# Fitting a minibinder to a RidA protein, side chain by side chain

The target was a RidA family protein from Pseudomonadota: MNKQHSTGIAEHVGRYADAVEAPAGSRWLYTAGTPGMRADGTLPSDITGQTELAWSNIMTALDKAGMTAADIVKMTHYLVNPADLAACVAVRSRVLGELRPASMLMVVAALPRPDFLVEVEVVAARAAT

The starting design was a 72-residue minibinder: SERRREVARLIRDVGELVNEEKDYGVAFIVLEQILKMAEEPEELRALAEAMKNSPAARLAFRKIGEKAKEIQ

Backbone model:
Amino acid sequence: MNKQHSTGIAEHVGRYADAVEAPAGSRWLYTAGTPGMRADGTLPSDITGQTELAWSNIMTALDKAGMTAADIVKMTHYLVNPADLAACVAVRSRVLGELRPASMLMVVAALPRPDFLVEVEVVAARAAT
Amino acid sequence: SERRREVARLIRDVGELVNEEKDYGVAFIVLEQILKMAEEPEELRALAEAMKNSPAARLAFRKIGEKAKEIQ
Repeated sequence: MNKQHSTGIAEHVGRYADAVEAPAGSRWLYTAGTPGMRADGTLPSDITGQTELAWSNIMTALDKAGMTAADIVKMTHYLVNPADLAACVAVRSRVLGELRPASMLMVVAALPRPDFLVEVEVVAARAAT
Repeated sequence: SERRREVARLIRDVGELVNEEKDYGVAFIVLEQILKMAEEPEELRALAEAMKNSPAARLAFRKIGEKAKEIQ
């Protein structure tokens, strides 16, 4: 089981774990940067829709690896517009509920396509049964 | 007025981030965007109100005060 560790910092910054330790012998999943894109290559026009789809795509990757969101040890959100941040965070909170992976969030100058408002990447770890 | 509507919306976002999401770091990023756009003392007062329950409120008030001097 993955173990959370506190450094005392996150409580001043946001709702996430300062660190997450995976047990020895864990199997690992690393996603690519994941946009809010449908399988046909189209995207919703709005940040809420793109964030929901990005997480749906992440959940598909986890499911194919026999994992769930509870196995996420670290998540990173990349956005291009500070005005989109509150809506993005609201989706993240809804998706994760009480789960608190380690987290990074940045506003970057650009993503690989101009229509990407957000990308999400996760690292997940699951102990061998 | 489009600027004013956008600033008002972002200030509401800061309030939500601070009080509901408790995402104080993200709220500060949005504050920085607001400070680039703000032109009126009322906007700065509303922003200070939105930040008052953040652990970073003192820093926020300092940055808001610096912007208020620029508007003068």

The site combined a target helix, running through P82, A83, L85, A86, V89, R92 and S93, with a nearby stretch from E11 to R15. The binder faced it with its first two helices and the loop between them. Every structure and binding effect described here was predicted by computation, not measured.

Each step was compared with the parent sequence, meaning the best design up to that point.

## The helix-to-helix face

Introducing Q33F was predicted to lower binding sharply. The binder's Q33, on helix 2, had rested against target P82, but with phenylalanine there the binder could not be placed reliably. A large, wholly nonpolar ring may have been a poor match for this end of the site.

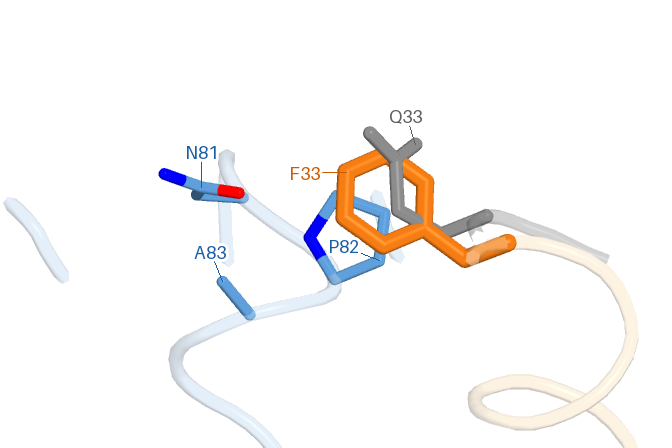
Q33F beside target N81, P82 and A83, with the old side chain in gray, the new one in orange and target residues in blue. Only one of the repeated predictions is pictured each time, with dashes for its possible hydrogen bonds; the text counts only contacts that most of the models share.

Variant V26A showed a large gain in predicted affinity and became the parent sequence. Valine on binder helix 2 had touched target L85, V89 and L105, whereas alanine reached only L85. Lost contacts do not by themselves explain a gain, but one possibility is that valine crowded the interface and alanine let the surrounding residues settle.

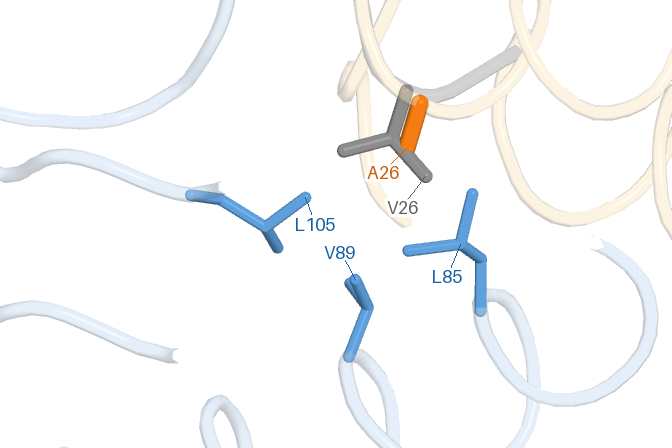
V26A with target L85, V89 and L105.

The binder bearing E16V/I29E was expected to stick far less well than the parent sequence, and it had no dependable bound position. Its E16 had only grazed target A90, while I29 had nestled against target P82, L85 and V107. Burying a charge in that greasy patch was a plausible cost, although the two mutations were not tested separately.

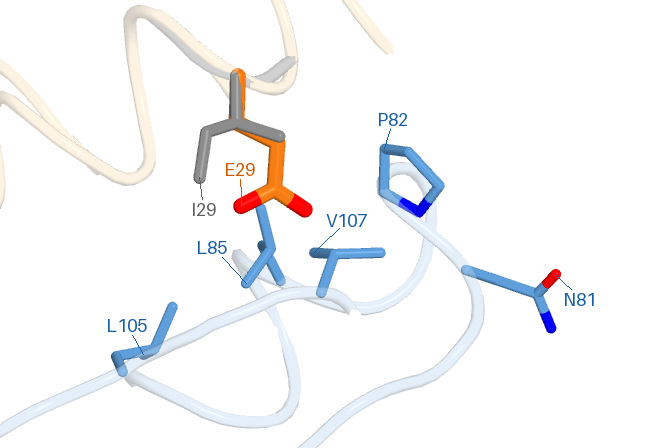
I29E, overlaid on the earlier design's pose, near target P82, L85 and V107.

For Q33H, the predicted change in binding was an increase, and the mutation was carried forward. Histidine kept glutamine's contact with target P82, although binder I29 lost its own contact with that proline. Histidine offers a flat ring while being smaller and more polar than phenylalanine, which may be why the two fared so differently.

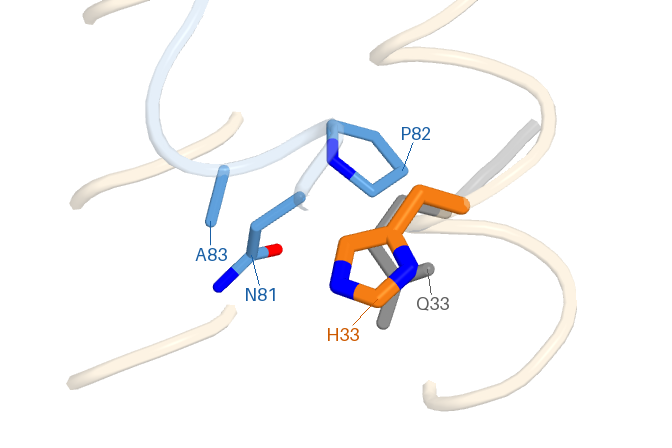
Q33H next to target N81, P82 and A83.

In a word, the prediction for D13I was worse, and by a wide margin. Aspartate on binder helix 1 had lain against target A86, and the isoleucine variant gave no trustworthy complex. Facing an alanine does not guarantee that a hydrophobic residue will fit, and this spot may have needed something small or polar.

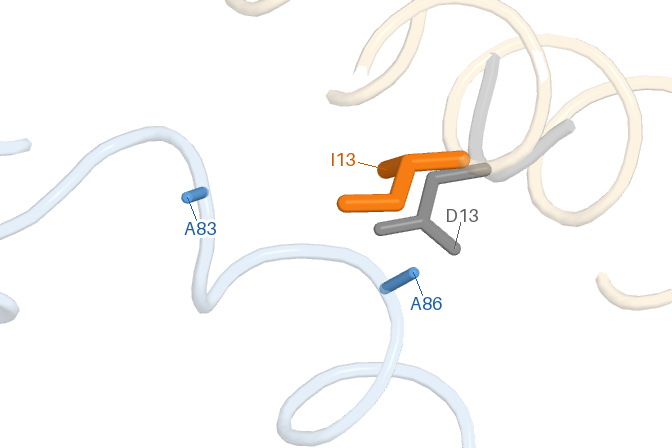
D13I opposite target A83 and A86.

## The connecting loop and its flanking helices

Introducing E16T/D23E was predicted to raise binding, and both mutations joined the parent sequence. In the binder's loop, E23 preserved aspartate's salt bridge to target R92 and its contact with V89, while adding packing against target G14 and a hydrogen bond to the R15 backbone. Binder E21 also gained a salt bridge to R15. Position 16 made no lasting contact before or after, so glutamate's longer reach was the likelier explanation, though it was never tested alone.

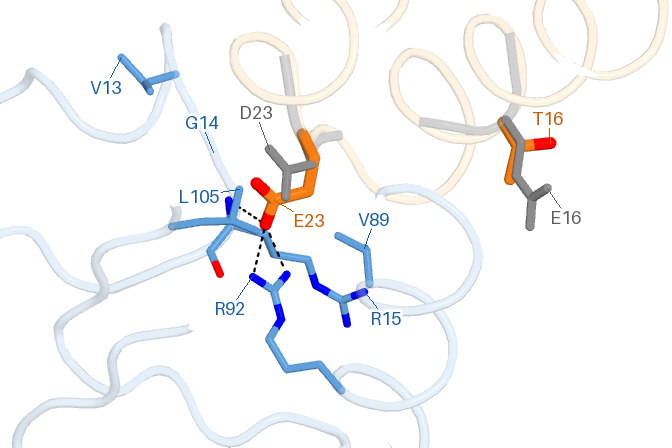
E16T/D23E, with target residues including G14, R15, V89 and R92.

Variant L10F suffered a large loss in computed affinity. Leucine and phenylalanine both leaned on target A83 from binder helix 1, so the contacts did not explain the drop. The larger, stiffer ring may simply have fitted the space less comfortably.

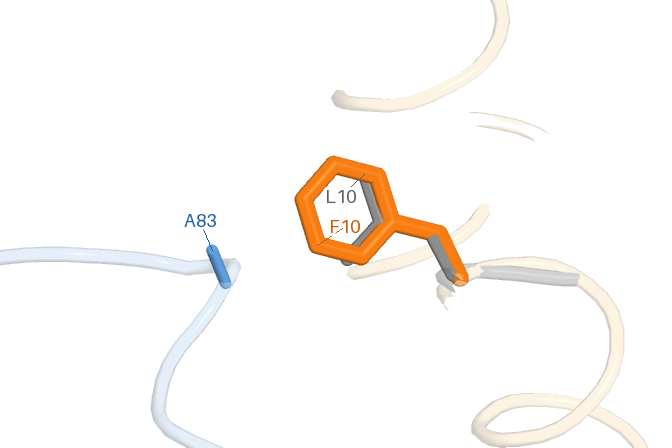
L10F beside target A83.

The binder bearing Y24R was predicted to hold the target much more weakly than the parent sequence. Tyrosine had covered target H12 and V13. Arginine retained the packing and backbone hydrogen bond with V13 and added a hydrogen bond to the target's E11 backbone, while binder A26 regained contact with target L85. The H12 contact disappeared, however, suggesting that aromatic packing there was worth more than these additions.

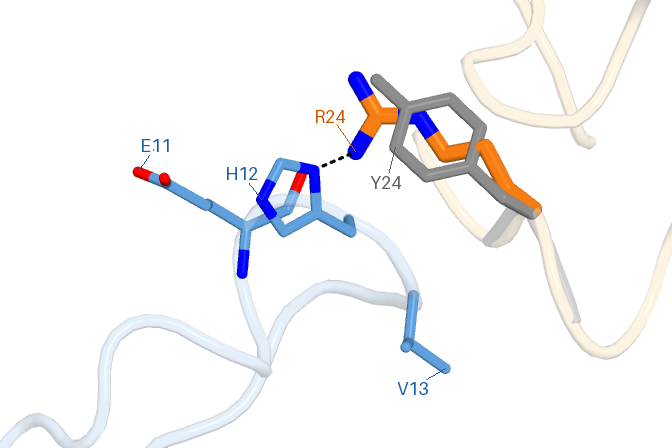
Y24R with target E11, H12 and V13.

For K22R, the computed change in binding was essentially none, and lysine stayed. That binder loop residue had only brushed target V13, G14 and R15, whereas arginine settled against R15. Any benefit from closer packing may have been offset by bringing like charges together.

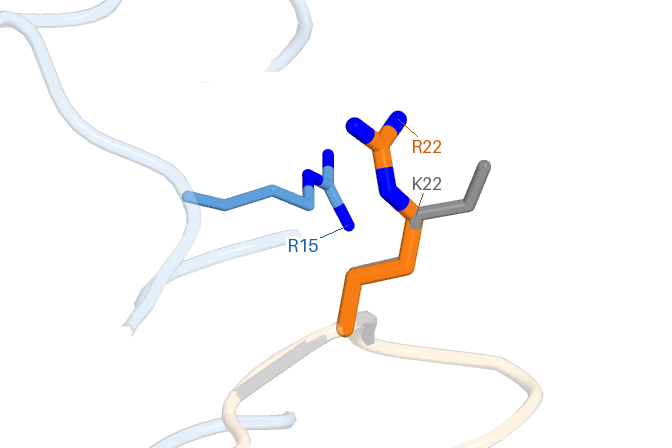
K22R alongside target R15.

The short verdict on E23L was much worse predicted binding. Leucine still touched target G14, R15 and V89, but could form neither the salt bridge to R92 nor the hydrogen bond to the R15 backbone. Binder E21 lost its salt bridge to R15 as well. Packing alone seemed a poor substitute for an acid near these target arginines.

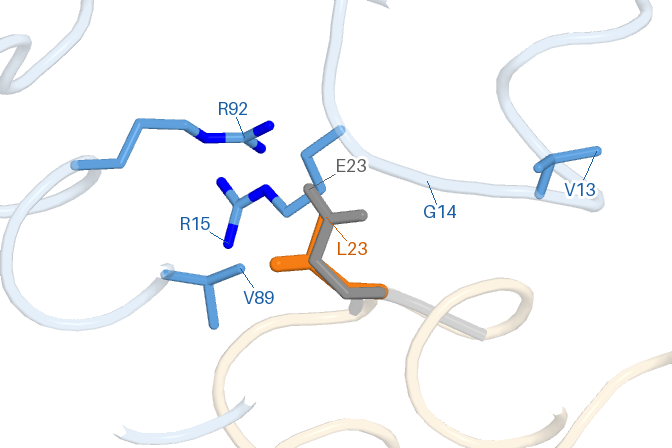
E23L among target G14, R15, V89 and R92.

Introducing R9W/Y24N was predicted to weaken binding greatly. Binder R9 had skimmed target A83, and tryptophan found no consistent partner. At binder position 24, asparagine kept the backbone hydrogen bond to target V13 but gave up tyrosine's packing on H12 and V13. That echoed Y24R, although R9W could also have contributed.

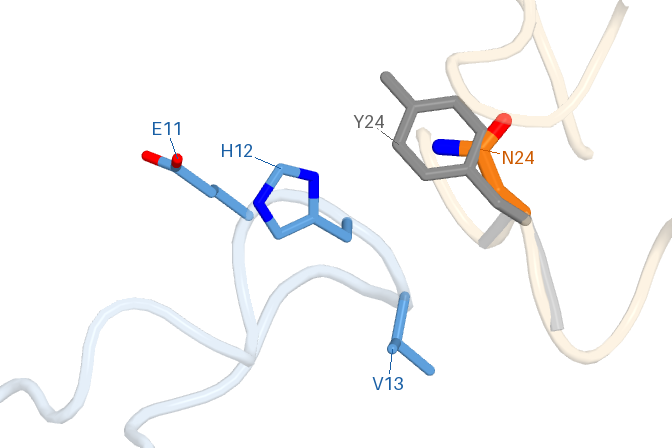
Y24N facing target E11, H12 and V13.

Variant L17Y showed a steep loss in modelled affinity. Leucine on binder helix 1 had fitted against target A86 and V89, and with tyrosine no convincing bound arrangement emerged. A long ring ending in a hydroxyl was probably too much for this close, nonpolar contact between helices.

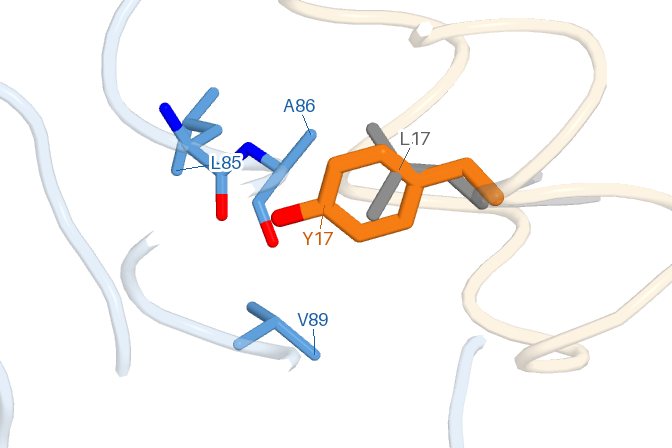
L17Y opposite target L85, A86 and V89.

The binder bearing Y24W/G25F was expected to bind far worse than the parent sequence. Tryptophan preserved tyrosine's contacts and also reached target E11. Phenylalanine pressed against target V13, but glycine's backbone hydrogen bond to that residue was gone. Binder E23 also lost target G14, and binder P55 lost target H12. A bulky side chain at position 25 may have held the backbones apart, though neither mutation was isolated.

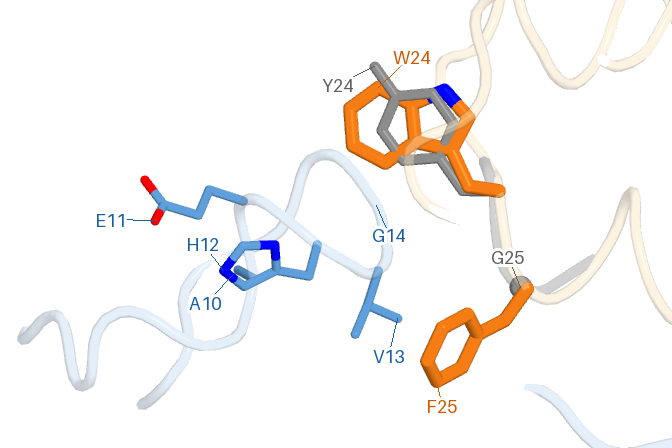
Y24W/G25F along the target stretch from A10 to G14.

## Along the helices and out to the margins

For I29L, predicted binding was about unchanged, so isoleucine remained. Leucine on binder helix 2 kept the contact with target L85 but dropped the one with P82, which isoleucine was again making in the parent sequence. Nonpolar cover for L85 appeared to matter more than the exact branching of the side chain.

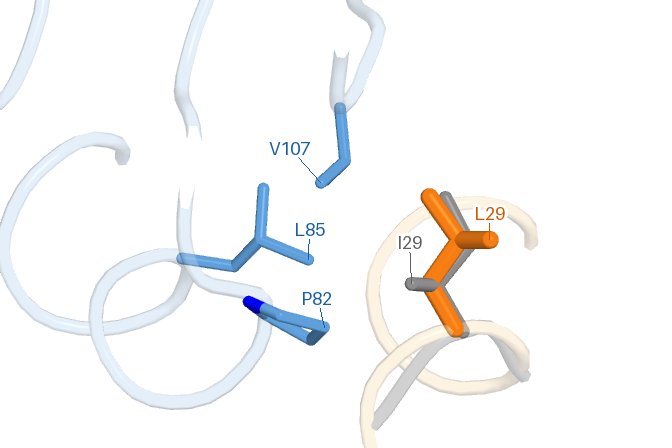
I29L near target P82, L85 and V107.

In a word, the prediction for R9Y was neutral, and it was not kept. Binder R9 had made only a glancing contact with target A83, and tyrosine made no persistent one. This tolerance of an aromatic residue added to the suspicion that Y24N had driven the loss in R9W/Y24N.

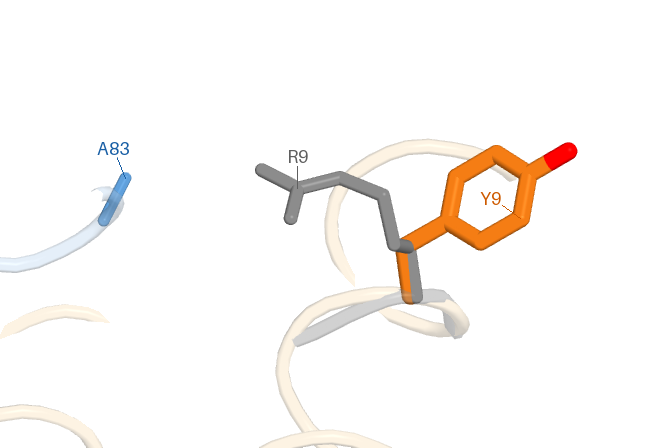
R9Y near target A83.

Introducing L17M/E23Y was predicted to lower binding. Methionine retained leucine's contacts with target A86 and V89. Tyrosine lay against target R15, V89 and R92 and hydrogen-bonded to S93, but lacked glutamate's salt bridge to R92 and its bond to the R15 backbone. Binder E21 also slipped off V89. The new contacts may have partly made up for the missing acid, though methionine's share remained unknown.

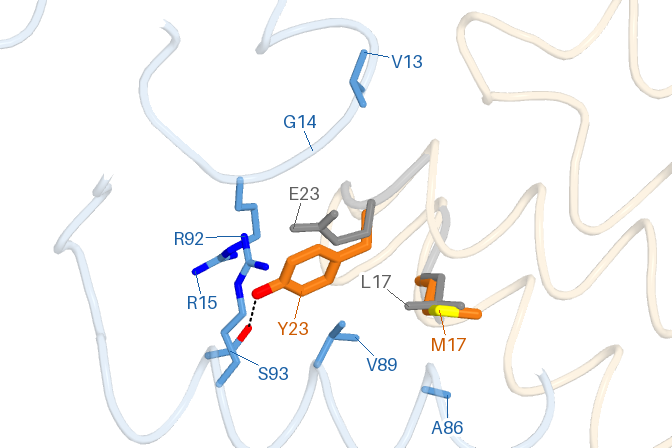
L17M/E23Y with target R15, A86, V89, R92 and S93.

Variant D13L/E21Y brought a large loss in predicted affinity, and its placement on the target was uncertain. Binder D13 had met target A86, while E21 had paired with target R15, touched V89 and hydrogen-bonded to S93. Either mutation could have been costly, since one resembled D13I and the other removed a well-connected charge.

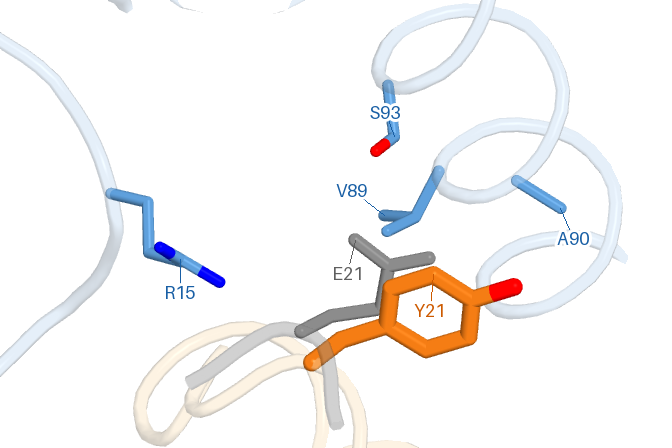
E21Y among target R15, V89, A90 and S93.

The binder bearing A8K was expected to stick about as well as the parent sequence, which was retained. Neither alanine nor lysine at this helix 1 position engaged the target consistently, so the added charge presumably had nothing to pair with.

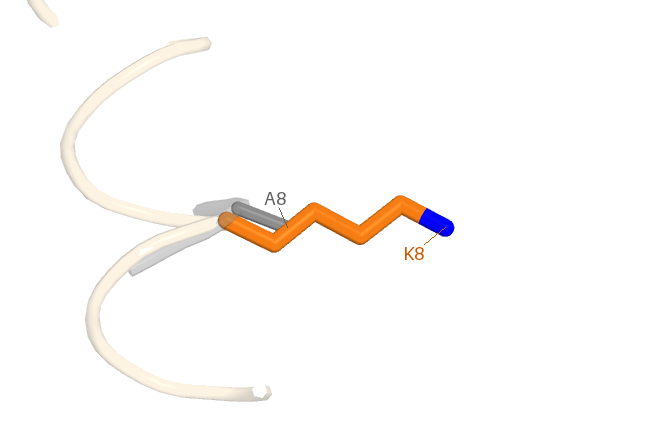
A8K, with no target residue close enough to draw.

For V14A, the predicted change in binding was negligible, and valine stayed. Neither side chain made a stable contact with the target. Trimming a binder valine had mattered at position 26, but here there was apparently no crowding against the target to relieve.

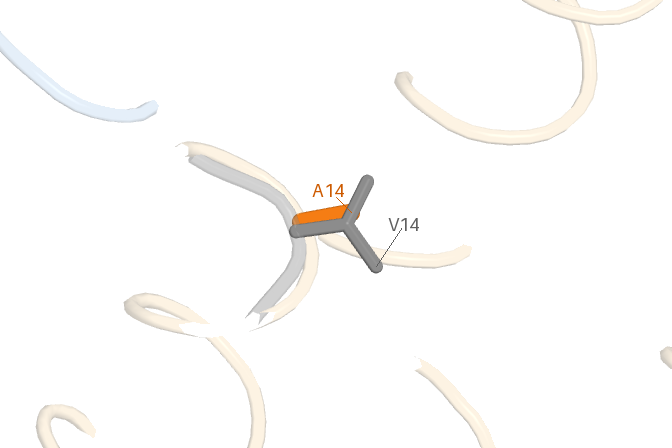
V14A, with no target residue near enough to be shown.

## The whole interface

The best design carried E16T/D23E/V26A/Q33H. It had a confidently modelled interface and was predicted to bind far better than the start.

Its sequence was: SERRREVARLIRDVGTLVNEEKEYGAAFIVLEHILKMAEEPEELRALAEAMKNSPAARLAFRKIGEKAKEIQ

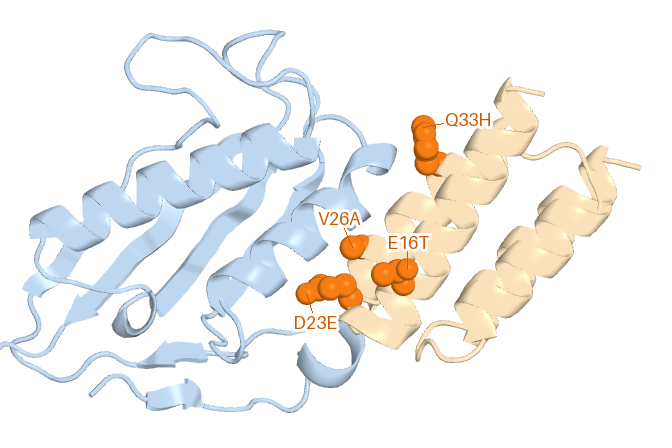
The final complex, with the target in pale blue, the binder in pale orange and the side chains of E16T/D23E/V26A/Q33H as orange spheres.

Against the target helix, the predictions favored modestly sized aliphatic side chains on the binder: L10 on A83, L17 on A86 and V89, and V30 with isoleucine or leucine at 29 on L85. They preferred alanine to valine at binder position 26, even though A26 ended with no steady contact. Facing target A86, binder position 13 did better with aspartate than isoleucine, and facing target P82, position 33 did best with histidine.

Around the binder's loop, they favored glutamates at 21 and 23, paired with target R15 and R92. They also favored binder Y24 lying over target H12 and V13, with G25 beside it and both backbones hydrogen-bonded to V13. Binder positions 8, 9, 14 and 22 tolerated the single mutations tried.

What the predictions discouraged was aromatic bulk at binder positions 10 and 17, phenylalanine at 33, and losing the acid at 23 or the ring at 24. Paired mutations suggested, less firmly, avoiding a charge at 29 and a large side chain at 25. Overall, the favored binder met the target's helix with compact side chains, its arginines with acids, and its exposed backbone with backbone of its own.